Substitutions in a nanobody designed against a restriction endonuclease S subunit

Our target is the S subunit of a bacterial restriction endonuclease, or possibly one domain of it: MDKQDDKQERVTPKLRFPEFQTTLGWSNKPLSKLANRITSKNKSGEITRVFTNSANDGVVDQSDYFDREIANKDNLNGYYIIELGDYVYNPRISTAAPVGPISKNKIAKGVMSPLYTVFRFHQTDNDFYEHYFKTNCWHKYLQHVSNSGARHDRMNITNDDFMAMPVPILSPEEQQKIADCLSSIDELIELEEQAIAGLKQHKKGLMQQLFPAAG

We start from this 122-residue nanobody: QVQLQESGGGLVQPGGSLTLSCAASGYGFLILEMGWFRQAPGKENEGVAAIEINNGDTTYADSVKGRFTISRDNAKDTVYLRMNSLKPEDTAIYYCASTLYDPDEDELSEYWGQGTQVTVSS

Folding the sequences together gives this model.
């Protein structure tokens, strides 16, 4: 049994599926080795569907969440084109996202403000990294490379430093097993929350019908 | 070229109100975010409020939440900071800042105004 990390910077998870227990530990590489920044711009202004990346809700369609018309066609010419499956880093700091959130676009093709960093993994089967970015394992790196400045409401990180972020490297088979497990648990959590909400609403309705209005 | 024009500062009594405004222009640039920062005598510069231009999302320093409101007039590229329930501790030079994007260079830049004095004293 290997009781120490490989001198080649490998780390074995504390919990690992049985079929991988004798496999080499995980290594790390810069994000830039697994993904590219997306800087393609909406030069024609043809795409008008604008997305944002919320700390609480992830990538969302702005027209669904804001009261104000925010951009016109000319403003959208400089926005990045974002595809389904692309990832977005929003550098704004919040309680829910202490270094700003990274989320995967699960909506559609649209445009994204260049205030954010958009990147695309080389492999389309990348759900493991979606779950990875919901952890805090990458936060200390960003805190270390962030520059000091007058602003404290967002991280101040160059695109080169962001793309140099170490991310874990492991086999596609192990990635998929972990992603499937975590996604299945997320689905069960959502179903239980819906069931609880339904029971609470039912109870509220019963109380309203069983107790007459006070005279 | 980027220009920030601030106005609205002045002297006010505790409990009073002021509204600051900042107009921004930038030929060939996208205005992505605007905000207000302040520096009191002997203290470090601190962020007060900011608004993202594309979605209207706002952030506030804890010390001003519930008292200050940032808003934007999209047609004028102007932001406003409505400051209510002012306290002596709010006395500072208030600076407008804007985050601009150059699509040709794929580069963000921050520009700062000259500042406007707000003084809260009885």
């Amino acid at each position: 049994m290997d009781k120490q990390d490989d001198k080649q910077e490998r780390v074995t998870p504390k919990l690992r599926f049985p079929e991988f227990q004798t496999t080499l530990g995980w290594s790390n590489k810069p994000l830039s080795k697994l993904a590219n920044r997306i800087t393609s711009k909406n030069k024609s202004g043809e795409i008008t569907r604008v997305f944002t990346n919320s700390a609480n809700d992830g990538v969302v369609d702005q027209s669904d969440y804001f009261d104000r018309e925010i951009a016109n066609k000319d403003n959208l010419n400089g926005y990045y084109i974002i595809e389904l499956g692309d990832y977005v880093y929003n550098p704004r700091i919040s309680t829910a996202a202490p270094v700003g959130p990274i989320s995967k676009n699960k909506i559609a093709k649209g445009v994204m403000s260049p205030l954010y960093t958009v990147f695309r993994f080389h492999q389309t089967d990348n759900d493991f990294y979606e779950h990875y970015f919901k952890t805090n394992c990458w936060h200390k790196y960003l805190q270390h490379v962030s520059n000091s400045g007058a602003r404290h409401d967002r991280m101040n990180i160059t695109n080169d430093d962001f793309m140099a972020m170490p991310v874990p490297i492991l086999s596609p088979e192990e990635q998929q097993k972990i992603a499937d497990c975590l996604s299945s648990i997320d689905e069960l959590i959502e179903l239980e929350e819906q069931a609880i909400a339904g029971l609470k609403q039912h109870k509220k309705g019963l109380m309203q019908q069983l107790f007459p209005a006070a005279g | 070229q980027v220009q920030l024009q601030e106005s609205g500062g002045g002297l006010v009594q505790p409990g009073g109100s002021l509204t600051l405004s900042c107009a921004a222009s930038g030929y060939g640039f996208l205005i992505l975010e605007m905000g207000w920062f302040r520096q009191a005598p002997g203290k470090e510069n601190e962020g007060v409020a900011a608004i993202e231009i594309n979605n209207g999302d706002t952030t506030y320093a804890d010390s001003v939440k519930g008292r200050f409101t940032i808003s934007r007039d999209n047609a004028k590229d102007t932001v406003y900071l409505r400051m209510n329930s002012l306290k002596p501790e709010d006395t500072a030079i208030y600076y407008c800042a804007s985050t601009l994007y150059d699509p040709d260079e794929d580069e963000l830049s921050e520009y700062w105004g000259q500042g406007t004095q707000v003084t809260v004293s009885s």

Residues are numbered sequentially along each chain, rather than by an antibody convention. Every structure and binding effect we discuss is a prediction, and nothing has been measured.

The site consists largely of target loops, with contributions from strands and helices. In the starting model, the nanobody's CDR1 lies against target N75, Y79, P114 and L115, and its E33 pairs with target R92, R151 and R154. CDR2 covers the region around target T52, Q62, F66 and Y116. CDR3 extends from target R37, K41 and Y80 across to R151, where the framework also makes contact. Each trial makes one substitution in the parent sequence, meaning the best design so far, and is judged against it.

1. We begin in CDR3 with L108G, which the calculation strongly disfavors. The leucine only grazes target P114, and glycine has no persistent contact with the target. Over in CDR2, N54 loses its packing against target Y79, and N55 its packing against target F66. So slight a direct contact hardly explains so large a penalty. Perhaps the leucine helps hold CDR3 in shape, while glycine leaves a gap and a more flexible backbone.

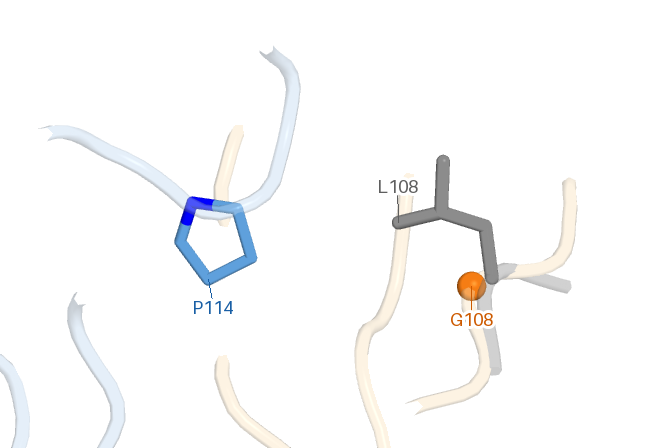
L108G beside target P114, with the old side chain in gray, the new one in orange and target residues in blue. These views use one predicted model apiece and draw its polar contacts as dashes; the description keeps to bonds found in a majority of the models.

2. With I53V, in CDR2, the calculation shows no real preference. Isoleucine brushes I70, in a target helix, and valine does the same. Both are hydrophobic and branched at the beta carbon, so the extra methylene of isoleucine appears to contribute little. We keep the parent sequence.

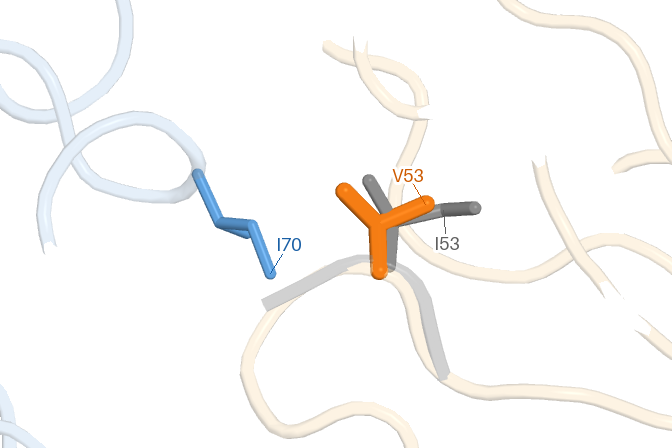
I53V shown with target I70.

3. Further along CDR2 comes D57F, and this is favored by the calculation. The aspartate rests against target F66 without a charged partner, whereas phenylalanine packs against T52 on a target strand. A plausible reading is that this uncharged patch suits a ring better than a carboxylate, which is costly to take out of water. Other contacts adjust too: binder E33, F37 and N55 gain packing against target L115, D153 and V50, respectively. Meanwhile, binder E52 gives up its salt bridge to target R92, L30 leaves target G78, and N54 loses a backbone hydrogen bond with target Q62. D57F enters the parent sequence.

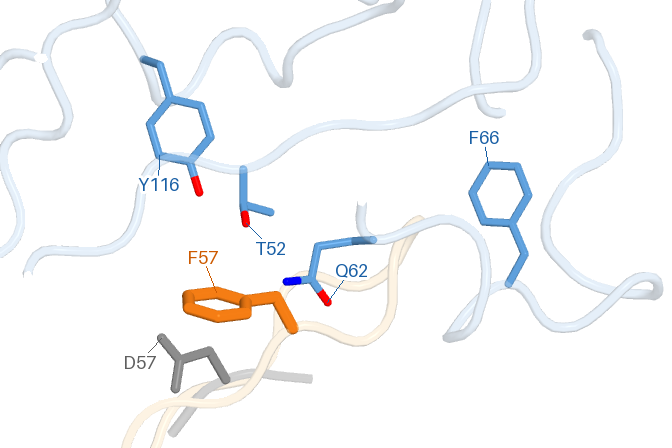
D57F among target T52, Q62, F66 and Y116.

4. The calculation disfavors T99F, near the beginning of CDR3. In the parent sequence, threonine sits against target L115 and hydrogen-bonds to target R151 and R154. Phenylalanine touches the same residues but cannot make those hydrogen bonds, and binder E110 loses its salt bridge to R151. The ring probably crowds a polar network that a small side chain fits neatly, so we retain threonine.

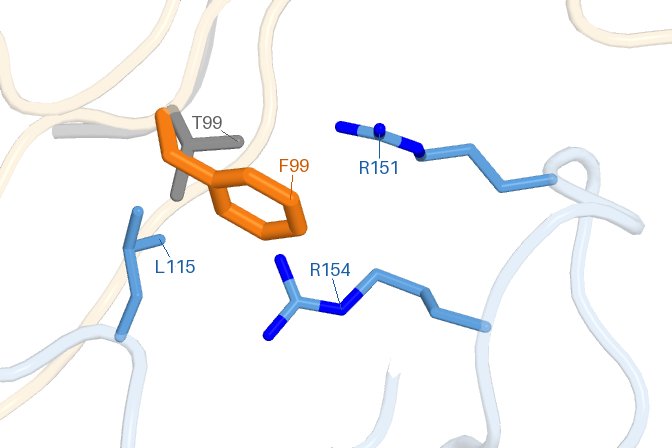
T99F with target L115, R151 and R154.

5. E110V, at the far end of CDR3, is disfavored by the calculation. The glutamate lies against target R151 and forms salt bridges with it and with R154. Valine, short and uncharged, has no lasting contact with the target. The whole pose shifts, and binder F37 trades target D153 for A150. Although binder E52 recovers its salt bridge to target R92, this apparently cannot make up for losing an acid beside the arginines. E110 stays.

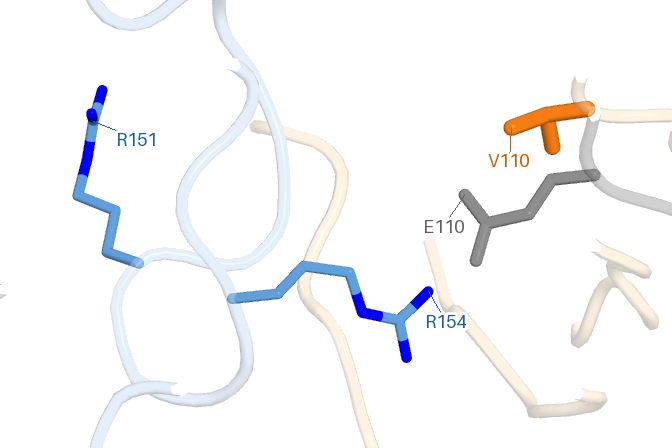
E110V next to target R151 and R154.

6. Turning to CDR1, we find L32G disfavored by the calculation. Leucine packs onto target P114 and L115, a hydrophobic pair well matched to an aliphatic side chain. Glycine scarcely reaches L115. Its neighbor I31 picks up contact with P114, but hydrogen bonds from binder E52 to target Y116 and from binder T99 to target R154 disappear. The leucine likely both covers this patch and steadies the contacts around it, and it remains in place.

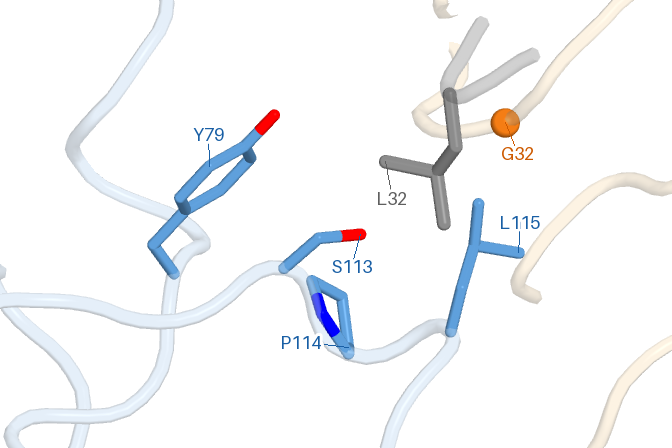
L32G with target Y79, S113, P114 and L115.

7. For the charge reversal E110K, the calculation favors the parent sequence. Lysine finds a salt bridge of its own, with target D153, in place of the glutamate's bridges to target R151 and R154. However, binder E33 loses its bridge to R151, and binder T99 loses its hydrogen bonds to both arginines. Taken with the valine result, this suggests that the position needs a negative charge, and that the arginines are more valuable partners than D153.

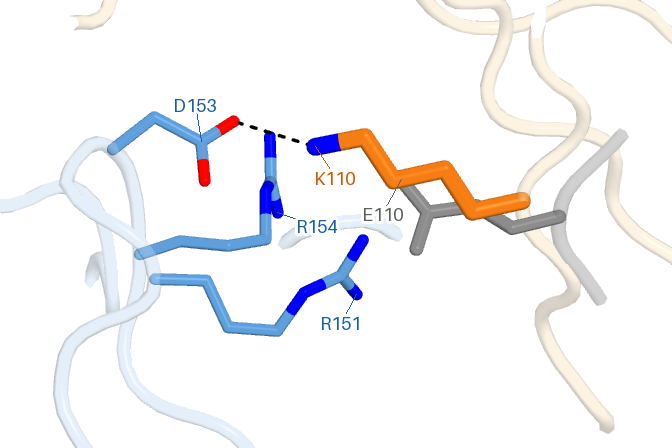
E110K alongside target R151, D153 and R154.

8. D106Y, in the middle of CDR3, is heavily disfavored by the calculation. The aspartate forms a salt bridge with R37 and a hydrogen bond with Y80, both on target strands. Tyrosine keeps neither and leans on target K41 instead. In CDR2, E52 and N54 gain polar contacts with target R92 and Y79, respectively, while T59 loses its hydrogen bond to R92. We can infer that the short carboxylate anchors this part of CDR3 in a way that a bulky, neutral ring cannot. We keep D106.

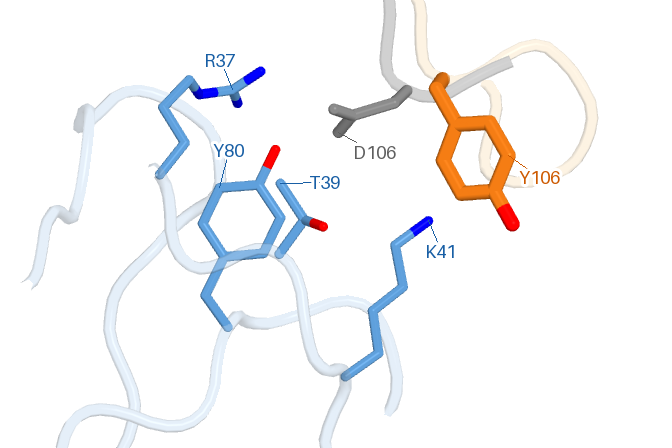
D106Y near target R37, T39, K41 and Y80.

9. F57Y is neither favored nor disfavored by the calculation. Tyrosine preserves the phenylalanine's packing on target T52 and extends it to target S54 and Q62, while binder N54 gains a hydrogen bond to target Y79. These additional contacts bring no clear predicted benefit. The ring that both residues share seems to be what matters, and phenylalanine stays in the parent sequence.

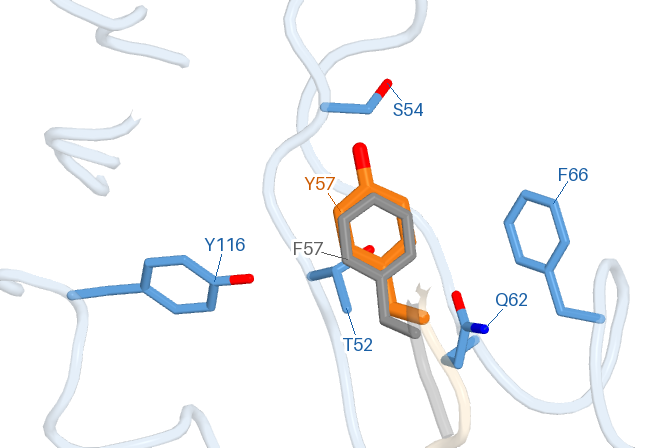
F57Y with target T52, S54, Q62, F66 and Y116.

10. The calculation is indifferent to N54F, also in CDR2. Asparagine packs against target Y79, and phenylalanine contacts both Y79 and the helical target residue N75. There is evidently room for a ring here, but no obvious reward for supplying one, so the substitution is not carried forward.

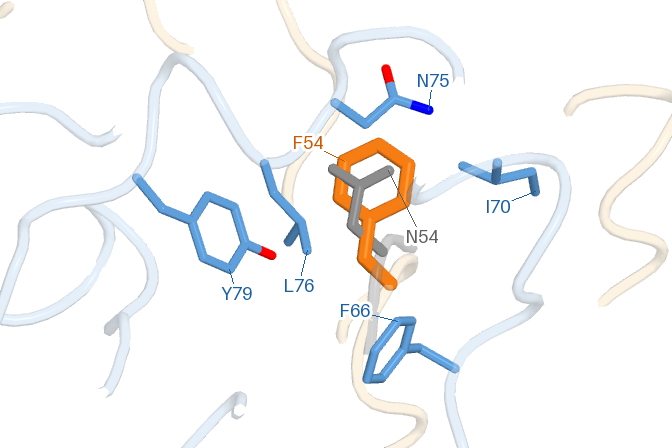
N54F amid target F66, I70, N75, L76 and Y79.

11. One position along, N55S is favored by the calculation. Asparagine lies against target V50, while the smaller serine lies against target Q62. Around it, binder L32 gains packing with target Y79, binder E52 with target Y116, and binder N54 with target L76. The serine's own contact is modest, so the benefit may come from letting neighboring residues settle more closely onto the target. The parent sequence now carries N55S along with D57F.

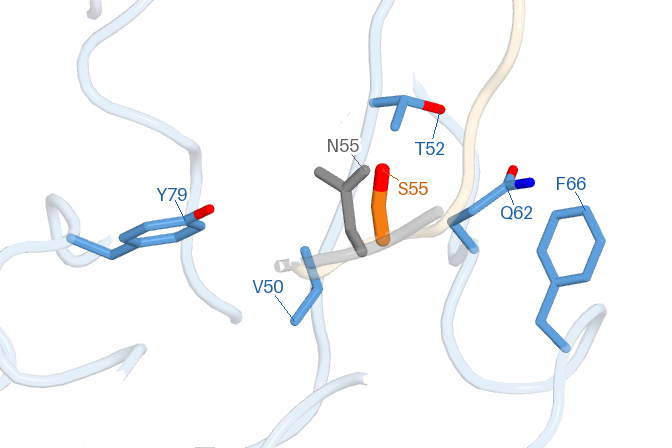
N55S with target V50, T52, Q62, F66 and Y79.

12. Back in CDR3, T99D is disfavored by the calculation. Aspartate maintains the contact with target L115 and replaces threonine's hydrogen bonds to target R151 and R154 with salt bridges. Yet binder E110 loses its own bridge to R154. With binder E33 and E110 already serving these arginines, another acid may simply compete, while also placing a charge against a leucine. Both this substitution and T99F cost E110 a salt bridge, which suggests that small, neutral threonine is the better neighbor. It stays.

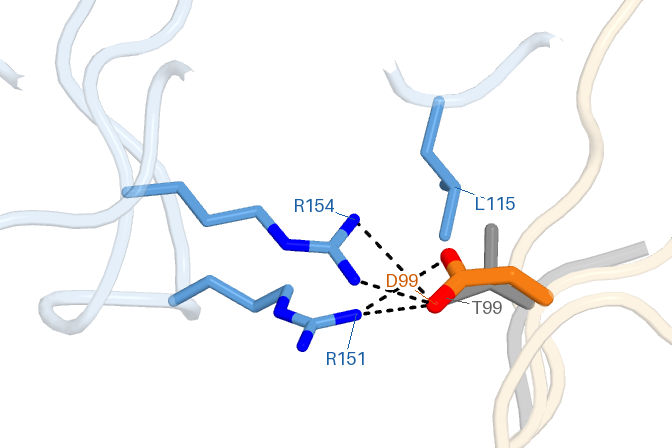
T99D beside target L115, R151 and R154.

13. N54V comes out about level with the parent sequence in the calculation. In the current parent, the asparagine hydrogen-bonds to target Y79 and N75, including the N75 backbone, and packs against these and target L76. Valine gives up the hydrogen bonds and rests on target A71 and Y79, while binder L32 loses contact with Y79. Nonpolar packing may offset the lost polar contacts. As with phenylalanine, contact with Y79 survives and the prediction hardly moves, so we keep asparagine.

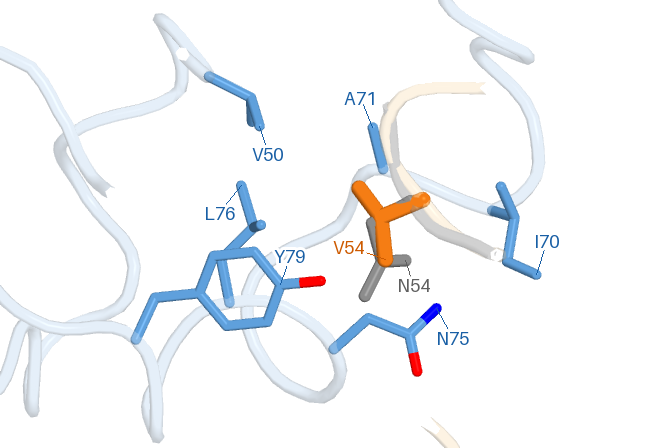
N54V surrounded by target V50, I70, A71, N75, L76 and Y79.

14. For Y101F, in CDR3, the calculation registers little difference. Tyrosine packs against target K41, G78 and P114. Phenylalanine holds on to K41 and P114 and touches target Y80 in place of G78. The hydroxyl appears dispensable, with the ring providing the useful surface. The parent sequence is unchanged.

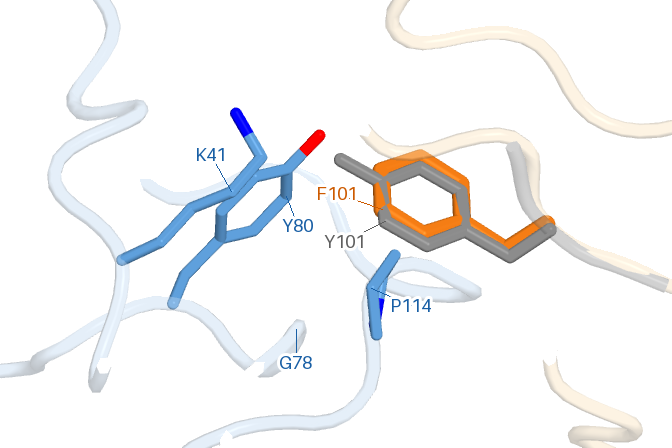
Y101F with target K41, G78, Y80 and P114.

15. L108M is essentially neutral in the calculation. The CDR3 leucine by now packs against target L115, and methionine does likewise, although binder L32 loses its contact with target Y79. Set beside the glycine result, this suggests that the position needs hydrophobic bulk but is forgiving about its exact shape. Leucine is retained.

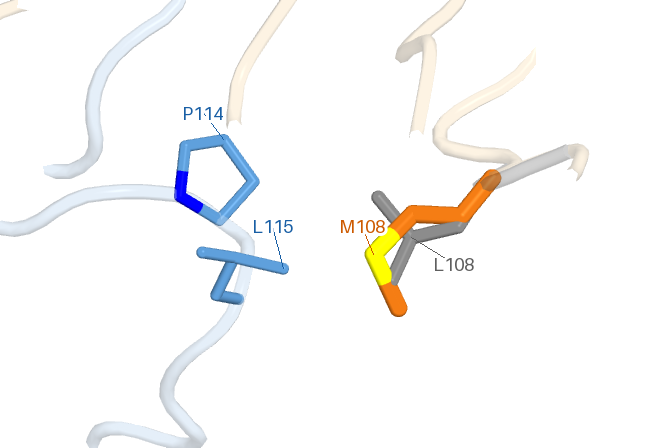
L108M near target P114 and L115.

The best design overall therefore differs from the start by D57F and N55S, both in CDR2. The calculation strongly favors it over the starting nanobody, and its interface is predicted with confidence.

Here is its sequence: QVQLQESGGGLVQPGGSLTLSCAASGYGFLILEMGWFRQAPGKENEGVAAIEINSGFTTYADSVKGRFTISRDNAKDTVYLRMNSLKPEDTAIYYCASTLYDPDEDELSEYWGQGTQVTVSS

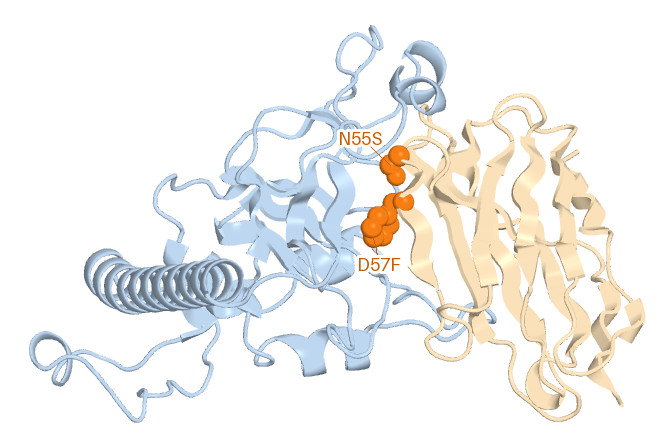
The final complex, with the target in pale blue, the binder in pale orange and the side chains that differ from the start as orange spheres.

So what does this target want from a binder? The predictions favor acids that meet its arginines: binder D106 at target R37, and binder E110 at target R151 and R154. Binder E33 also pairs with target R92, R151 and R154, although it is never varied. Next to these arginines, position 99 does best with small, neutral threonine. Around target P114 and L115, the predictions favor hydrophobic cover from leucine at binder position 32 and leucine or methionine at 108, with either tyrosine or phenylalanine acceptable at 101. In CDR2, they favor an aromatic ring at 57, against target T52, and serine over asparagine at 55, while 53 and 54 tolerate the alternatives tried.

By the same predictions, avoid stripping positions 32 and 108 down to glycine, replacing the acids at 106 and 110, or adding a ring or another acid at 99. A new contact, even a salt bridge, has to be weighed against the contacts it displaces.